# A nanobody on the helical face of Ribonuclease VapC

The surface covered by this binder is built mainly from helices, with short strand segments and connecting loops alongside. It is chemically mixed: leucines sit close to arginines, a lysine and acidic residues, so a binder here has to offer both nonpolar contact and well-placed charge.

The target is Ribonuclease VapC from Pseudomonadota, the toxin half of a toxin-antitoxin pair. The binder is a nanobody, a single antibody domain that makes contact mostly through three loops, CDR1, CDR2 and CDR3. All structures and binding effects described here are computed predictions; none has been measured.

Target sequence (possibly one domain of the protein): MVSGYLLDTNMLIAAIKGRSPVREKLETVDASQLLVSPIVLGELLTGVEKSQRRSSNRKRLLDVLTGLRMVDLQPEVAVLYGQVRAALESAGTPIGANDLWIAAHALSLEAVVVTDNEREFCRVSGLNVENWLV

Starting nanobody sequence: QVQLVESGGGLVQAGGSLRLSCAASGYTDDIYSVGWFRQAPGKEREGVAAMQFETDFALYADSVKGRFTISRDKGKNTVYLQMDSLKPEDTATYYCAALTKHRSYYTKWQWGQGTQVTVSS

Backbone model:
Amino acid sequence: MVSGYLLDTNMLIAAIKGRSPVREKLETVDASQLLVSPIVLGELLTGVEKSQRRSSNRKRLLDVLTGLRMVDLQPEVAVLYGQVRAALESAGTPIGANDLWIAAHALSLEAVVVTDNEREFCRVSGLNVENWLV
Amino acid sequence: QVQLVESGGGLVQAGGSLRLSCAASGYTDDIYSVGWFRQAPGKEREGVAAMQFETDFALYADSVKGRFTISRDKGKNTVYLQMDSLKPEDTATYYCAALTKHRSYYTKWQWGQGTQVTVSS
């Protein structure tokens, strides 16, 4: 049984905008299984801080994030981060720094990463990946 | 089902303080998060503050950050909104809402009845 779905930034933005098919998936999944990492929150808040409509976008973000489960980065995530990073560098297939943290976080939670960047995330051994935009 | 009851609203002068309470009853073990929302006459309902129960992580709207504090008392199943340095633009009906298990993203909120806060100049 899947512990939850850890949504990356693009997927969460698509959810906020009500885009299909992520919209239909959100109708059926128990909201308590929809997880947000501090890494993804940081990326979303960066977008808010850069926006000309900062207060409006923060309100929208607040509304969305209060309906999702925030999950902390525990120290064990760093152990998985080191393991994953070393394996990817040895294979010559690095991924983006934030994506690496998201992957390690998902592994620690035994969660599915929900992303449209399947190519990079699928490089991570043992990681379950789904794309709710296809 | 979860039932939510807000209290603590009232009339206060600008610069004053109020503490709102949101008492939860029923299937309270299903509560995952609580948020405070507000709606002024002629305006859309907006999120003010929210707290995740597992982590105590809190997030605030820009308009209230630094002035409002969300907190909870686990033993009483009660969430509070401490509102300091109140401004006339904070005048609104304040609602608490809970996210509970076994709801989809679109049906996730259980709402209280609301409590009126009026801030005079």

Residues are numbered sequentially along each chain, not by an antibody scheme. In the starting model, CDR3 runs along target residues Leu26 to Ala31, with binder Tyr105 and Tyr106 both touching Leu26. CDR2 places Phe57 against target Leu41 and Leu59 against target Leu62. Charge pairs surround these contacts: binder Glu46 with target Lys59, Glu54 with Arg69, and Asp62 with Arg54 and Arg58.

## The CDR3 tyrosines and the CDR2 nonpolar patch

The first variant carries Y105L/Y106T. Binder Tyr105 lies against target Leu26, Leu34 and Leu68, while Tyr106 covers Arg23, Leu26 and Glu27. Predicted affinity is much lower, and the starting design remains the incumbent. The model finds no reliable placement for the variant, so there are no new contacts to read. A likely reason is the loss of two aromatic rings from one stretch of loop, though the pair cannot be separated.

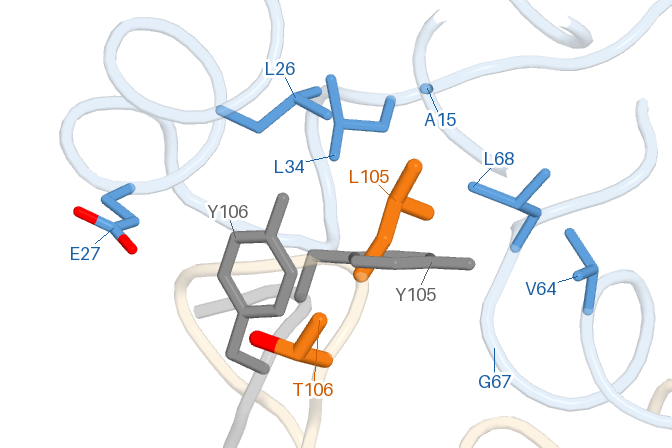
Y105L and Y106T near target Leu26, Glu27, Leu34 and Leu68, with the old side chains in gray, the new ones in orange and the target's residues in blue. Each close-up shows one of several predicted models, with close polar atoms joined by dashes; a bond that most other predictions lack is treated as absent in the text.

The next variant combines L59W/R103S/Y105L. In the incumbent, binder Leu59 touches target Leu62, Arg103 pairs backbone to backbone with Ala31, and Tyr105 holds its leucine contacts. The variant ranks far worse and is not carried forward. Again no dependable pose emerges. Reduced contact from Tyr105 and a bulkier residue at 59 are both plausible causes, but three simultaneous changes leave the blame undivided.

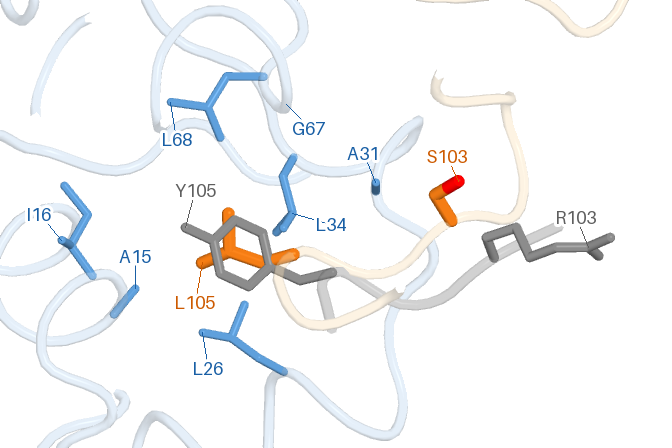
Y105L and R103S beside target Leu26, Ala31, Leu34 and Leu68.

F57L is a single substitution in CDR2, where the binder's phenylalanine rests against target Leu41. The result is far inferior by the score, and the incumbent stands. The predicted complex loses its definition, so the leucine has no contacts to report. Since leucine is also nonpolar, the inference is that greasiness alone does not suffice here and that the size or flatness of the aromatic ring matters.

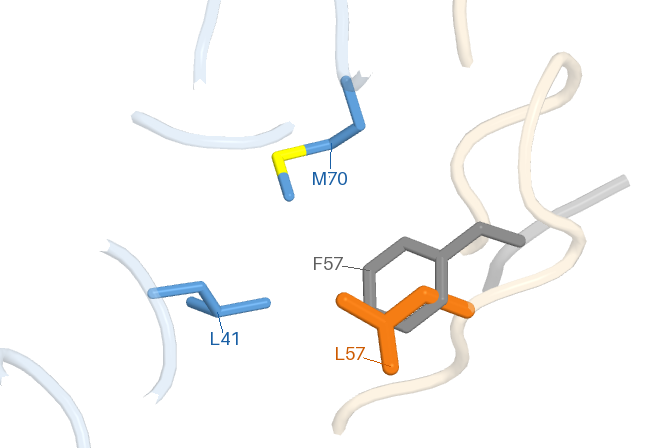
F57L in CDR2, with target Leu41 and Met70.

E54I/L59G/Y106W changes three contact residues together. Binder Glu54 forms a salt bridge with target Arg69, Leu59 touches Leu62, and Tyr106 covers Arg23, Leu26 and Glu27. This variant is predicted to bind far more weakly than the incumbent, which is kept. No trustworthy arrangement is found for it. Loss of the charge pair and of the leucine side chain could each contribute; the effect of the larger Trp106 cannot be singled out.

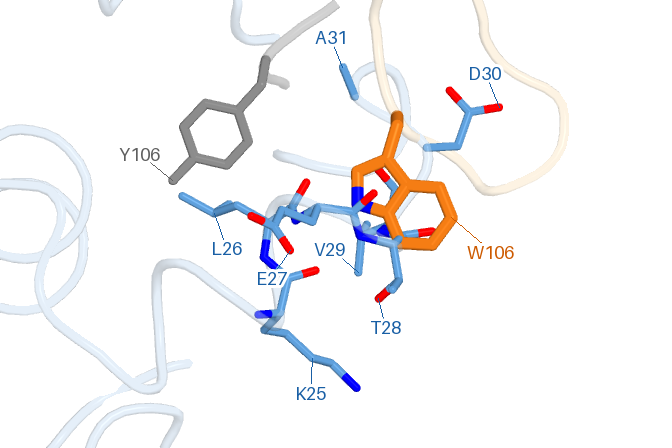
Y106W laid onto the earlier design's pose, near target Leu26, Glu27 and Asp30.

With S104G/Y106S, two CDR3 side chains shrink. Ser104 touches target Glu27, and Tyr106 has the contacts described above. Predicted affinity is higher, and both substitutions enter the new incumbent. Neither new residue does much directly: Gly104 has no lasting contact and Ser106 only grazes target Asp30. Instead, binder Phe37 now meets Asp63 and Thr66, and Ser33 also rests against Thr66. Backbone hydrogen bonds from His102 to Asp30 and from Arg103 to Ala31 disappear, as does contact between Ala50 and Thr66. Less bulk in CDR3 may let the binder settle differently, but the two changes are not separated.

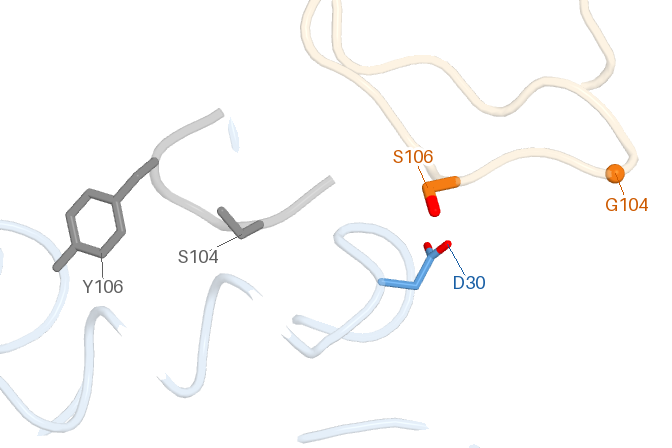
Y106S and S104G, with the old binder laid onto the new pose and target Asp30 shown.

## CDR1, the CDR2 edge and the turn of CDR3

Y32E replaces an aromatic residue in CDR1 with an acid. Binder Tyr32 lies against target Ser32 and Arg69. The variant ranks far worse, leaving the incumbent unchanged. Its position on the target is not resolved with any confidence. Although glutamate could in principle attract Arg69, that charge does not appear to make up for the missing ring.

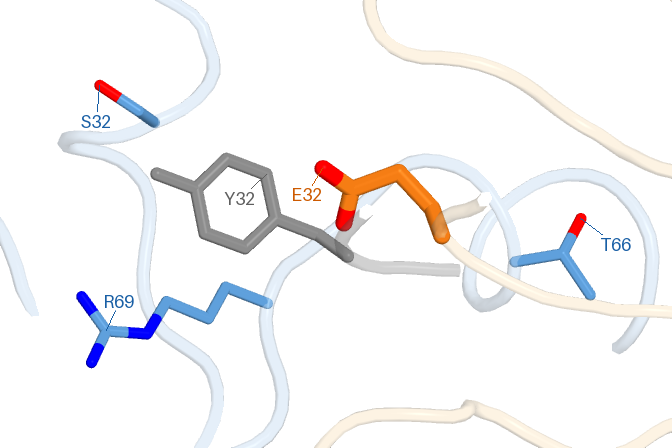
Y32E in CDR1, with target Ser32, Thr66 and Arg69.

L59Y tests an aromatic residue in CDR2. In the current incumbent, Leu59 has a broad footprint over target Arg58, Leu61, Leu62 and Leu65. Predicted affinity falls steeply, and leucine is retained. No stable docking is predicted for the tyrosine form. The larger, more polar side chain probably suits this leucine-rich patch poorly.

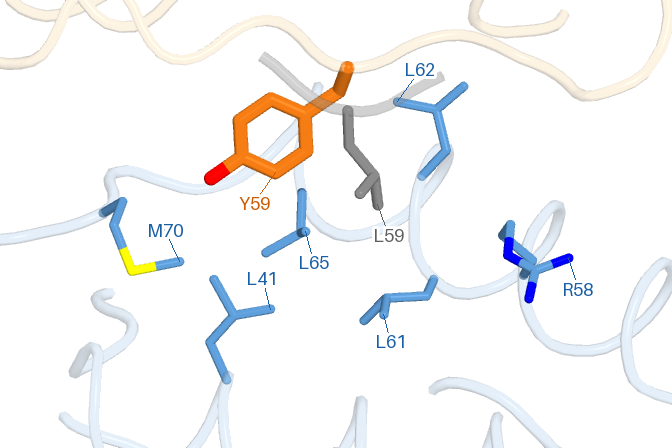
L59Y in CDR2, with target Arg58, Leu61, Leu62 and Leu65.

H102G removes a side chain from CDR3. Binder His102 has no lasting contact with the target at this stage. The variant is superior by the score and becomes the incumbent, carrying Gly102 forward. The glycine itself only brushes target Asp30, while neighboring Tyr105 gains contact with Leu26, Leu34 and Gly67. A plausible reading is that a residue without a side chain gives the loop more freedom, helping the nearby tyrosine to reach its nonpolar partners.

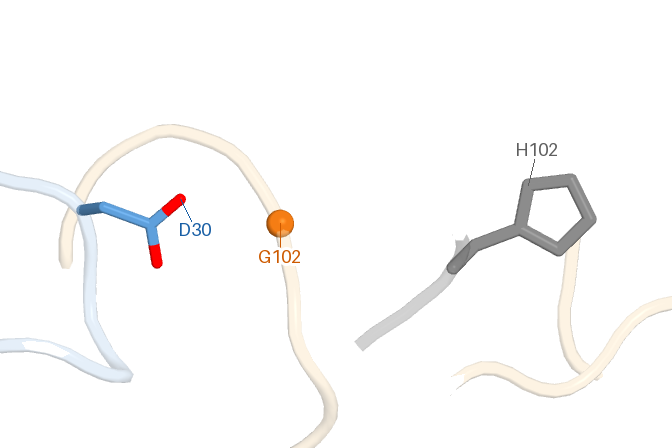
H102G in CDR3, with the old binder laid onto the new pose and target Asp30 shown.

S33L places a larger, nonpolar residue in CDR1. The side chain of binder Ser33 hydrogen-bonds to the backbone of target Thr66 and also rests against that residue. The substitution is predicted to weaken binding greatly, so serine stays. The model offers no reliable pose. Leucine cannot make the serine's hydrogen bond and needs more room, and either property could account for the drop.

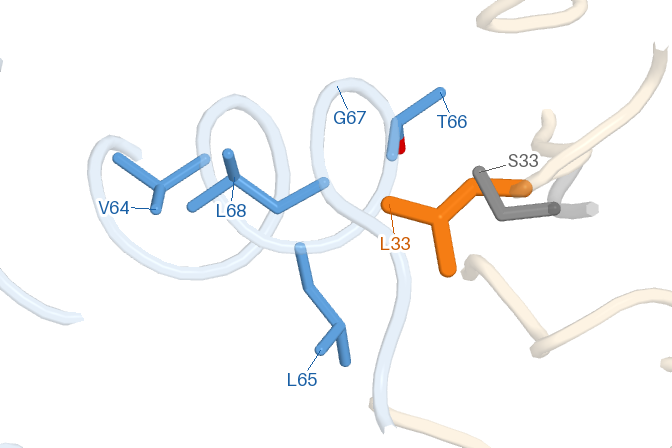
S33L laid onto the earlier design's pose, near target Thr66, Gly67 and Leu68.

F57H/G102R alters CDR2 and CDR3 together. Phe57 touches target Leu41 and Leu65; Gly102 lies lightly by Asp30. The pair ranks far worse than the incumbent and is dropped. No settled complex is predicted. Histidine is more polar than phenylalanine and may suit the two leucines less well, but the arginine could be equally responsible.

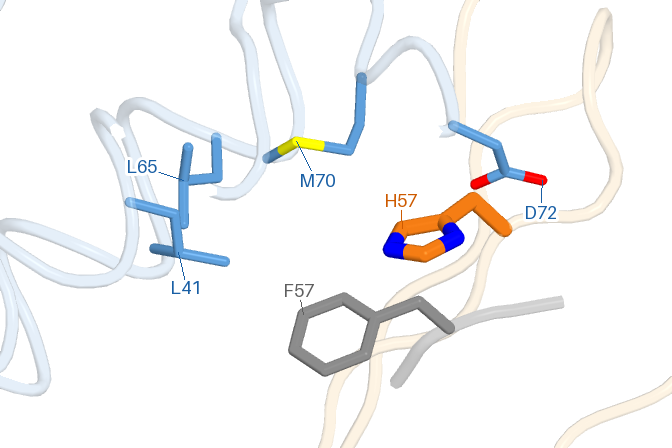
F57H in CDR2, with target Leu41, Leu65 and Met70.

T55V exchanges a polar CDR2 residue for a nonpolar one of similar size. Binder Thr55 touches target Asp72. The variant is predicted to bind more tightly, and Val55 joins the incumbent. Valine keeps the contact with Asp72 and adds Met70 and Val71. The likely gain is nonpolar contact with those two side chains, achieved without much added bulk.

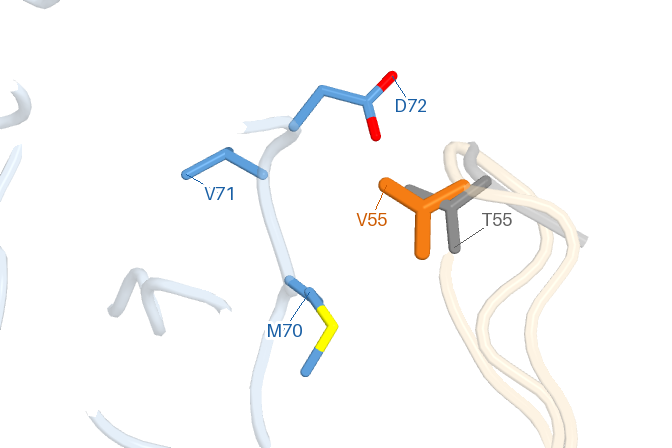
T55V in CDR2, with target Met70, Val71 and Asp72.

## The polar stretch of CDR3 and its aromatic neighbors

R103A trims a long, charged side chain. Binder Arg103 is joined to target Ala31 by a backbone-to-backbone hydrogen bond. Predicted affinity is essentially level with the incumbent, which keeps its arginine. Ala103 preserves the same hydrogen bond. Because the backbone makes it, the arginine side chain seems to contribute little in this context.

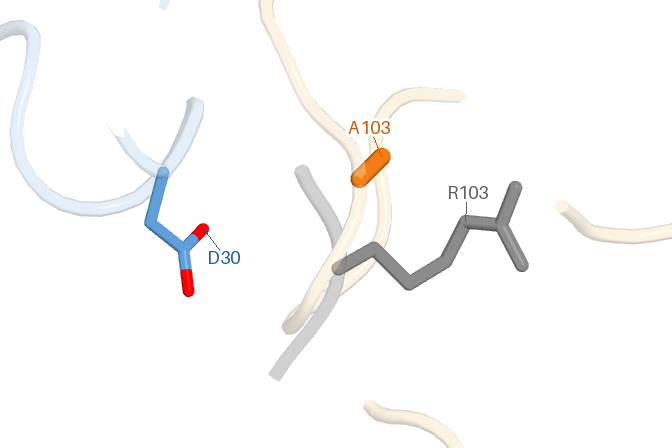
R103A in CDR3, with target Asp30.

In CDR1, Y32F removes only the tyrosine's hydroxyl group. Tyr32 still lies against target Ser32 and Arg69 in the incumbent. By the score there is no real difference, so the substitution is not adopted. Phe32 retains both contacts and adds Ala31. Taken with the earlier glutamate result, this suggests that the ring matters more than the hydroxyl.

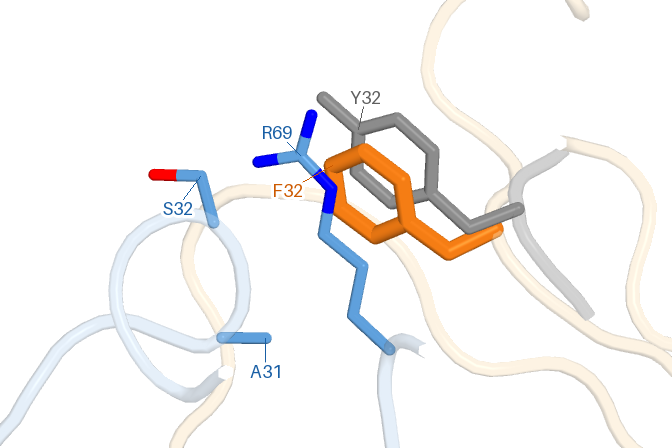
Y32F in CDR1, with target Ala31, Ser32 and Arg69.

K101A removes a positive charge from CDR3. Binder Lys101 makes no lasting contact with the target. The variant ranks about equal to the incumbent, and lysine remains. Ala101 comes only lightly near target Asp30 and Ser32. With so little contact before or after, a near-neutral result is unsurprising.

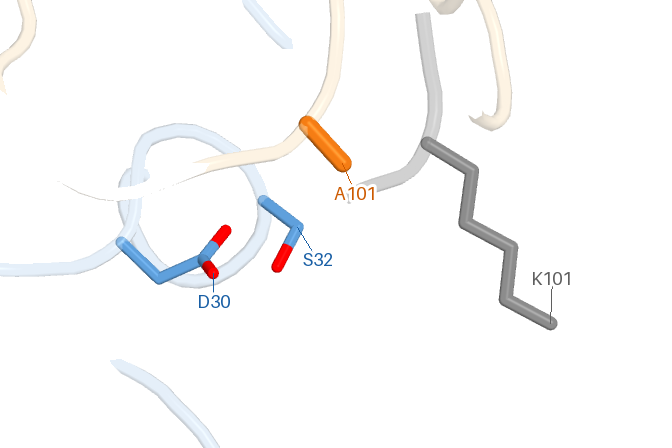
K101A in CDR3, with target Asp30 and Ser32.

W109I replaces a large aromatic residue near the end of CDR3. Trp109 hydrogen-bonds to target Asp63 and lies against Thr66 and Gly67. Predicted affinity is practically unchanged, and the tryptophan is kept. Ile109 holds on to Gly67 alone. Elsewhere, binder Thr107 gains a backbone hydrogen bond to Asp30 and contact with Ser32, while Tyr32 loses Ser32, Glu54 loses packing contact with Arg69, and Leu99 loses Ala31. These gains and losses may roughly offset one another.

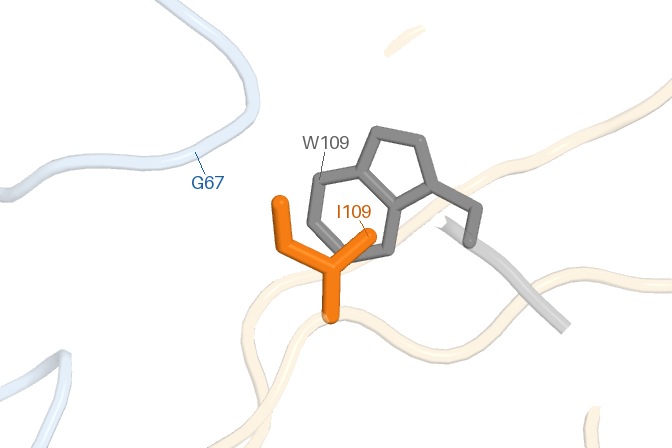
W109I in CDR3, with the old binder laid onto the new pose and target Gly67 shown.

G35L/R103K/G104L enlarges two glycines and swaps one positive residue for another. Gly35 and Gly104 lie lightly near target Thr66 and Ala31, respectively, while Arg103 has its backbone bond to Ala31. The variant is far inferior by the score and leaves the incumbent in place. Leu35 now meets Thr66 and Leu104 meets Gly67, but Lys103 merely skims Asp30. Binder Asp62 gains a hydrogen bond to Ser55, whereas Phe37 loses Asp63 and Thr66, and Leu99 loses Ala31. Added bulk may disturb the fit, although the combination hides which change matters.

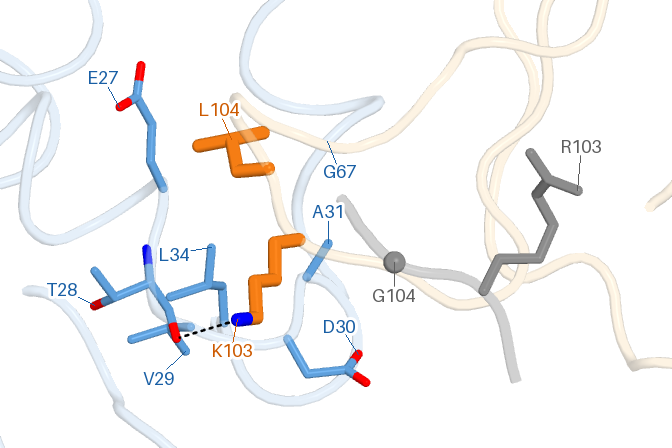
R103K and G104L, with the old binder laid onto the new pose and target Glu27, Asp30, Ala31 and Gly67 among the residues shown.

K101A/T107S/W109I brings together two substitutions already seen singly and one new one. Lys101 and Thr107 lack lasting target contacts; Trp109 touches Thr66 and Gly67 and hydrogen-bonds to Asp63. The combination ranks better, and all three substitutions are carried into the incumbent. Ala101 lightly approaches Asp30 and Ser32, Ser107 remains without firm contact, and Ile109 keeps Gly67. Nearby, Gly102 forms a backbone-to-backbone hydrogen bond with Ala31, while Arg103 gives up its own such bond and uses its side chain to reach the backbone of Thr28. Asp62 also gains a hydrogen bond to Ser55, and Leu99 loses Ala31. Rearranged polar contacts may help, but T107S has no solo test and the benefit belongs to the set.

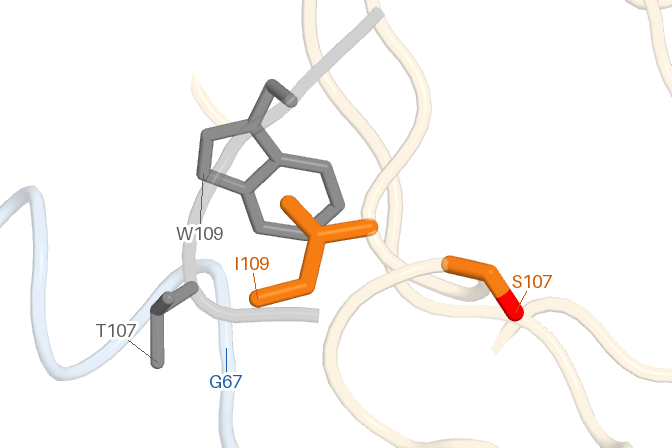
W109I and T107S, with the old binder laid onto the new pose and target Gly67 shown.

G102Y puts a large aromatic residue where the incumbent has glycine. The backbone of Gly102 hydrogen-bonds to target Asp30 and Ala31. Predicted affinity is lower, and glycine is retained. Tyr102 has no lasting contact. Ser107 takes up a backbone hydrogen bond to Asp30 and touches Ser32, and Gln52 touches Arg69; but Ser33 loses its bond to the backbone of Leu68, Glu54 its packing contact with Arg69, and Leu99 its contact with Gly67. The bulk of tyrosine probably disfavors the loop shape that glycine permits.

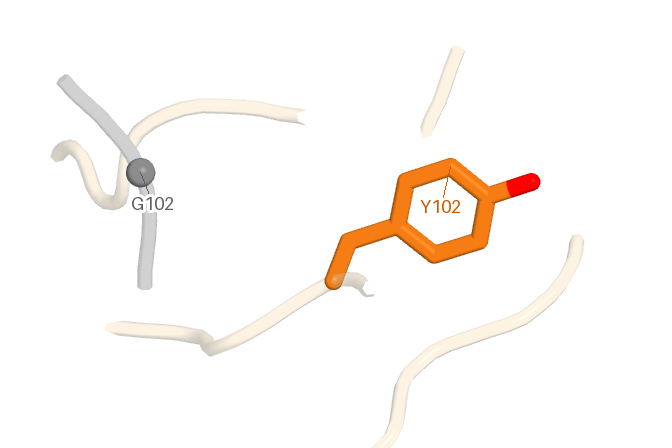
G102Y in CDR3, with the old binder laid onto the new pose and no target residue close enough to be drawn.

The overall best design is therefore the incumbent carrying T55V/K101A/H102G/S104G/Y106S/T107S/W109I. It ranks far better than the starting nanobody, and its predicted interface is confident.

Final nanobody sequence: QVQLVESGGGLVQAGGSLRLSCAASGYTDDIYSVGWFRQAPGKEREGVAAMQFEVDFALYADSVKGRFTISRDKGKNTVYLQMDSLKPEDTATYYCAALTAGRGYSSKIQWGQGTQVTVSS

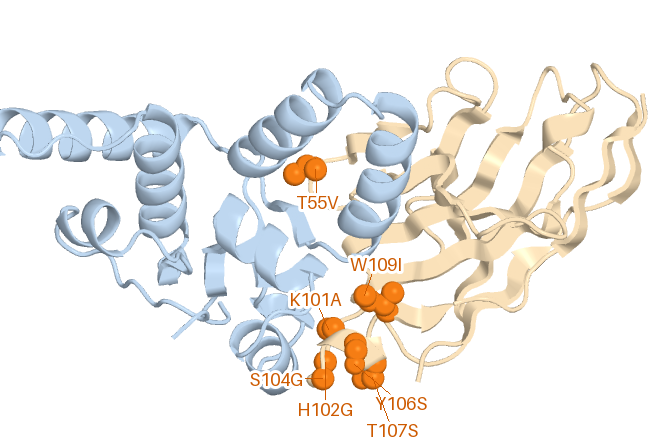
The whole final complex, with the target in pale blue, the binder in pale orange and the side chains that differ from the start as orange spheres.

## What this target wants from a binder

The predictions favor a nonpolar CDR2 that fits the target's leucines closely. Position 57 favors phenylalanine against Leu41: leucine alone fares far worse, and histidine does so within a pair. Position 59 favors leucine over tyrosine, with tryptophan and glycine also failing in combinations. At 55, valine is preferred to threonine because it probably makes better use of Met70 and Val71.

In CDR1, position 32 wants an aromatic ring; phenylalanine matches tyrosine, while glutamate does not. Position 33 favors a small residue able to hydrogen-bond, and leucine is best avoided.

In CDR3, Tyr105 appears valuable beside Leu26, Leu34 and Gly67, although its replacement by leucine is tested only alongside other changes. Glycine is favored at 102, where tyrosine is worse. Small residues at 104 and 106 are supported as a pair, not individually. Positions 101 and 109 tolerate alanine and isoleucine, respectively, and the arginine side chain at 103 looks dispensable in the setting where alanine is tested alone.

Finally, the final model keeps acidic binder residues opposite the target's positive ones: Glu46 with Lys59, Glu54 with Arg69, and Asp62 with Arg54 and Arg58. Retaining them is sensible chemistry, but the support is indirect: Glu54 is changed only within a losing combination, and the other two are never varied.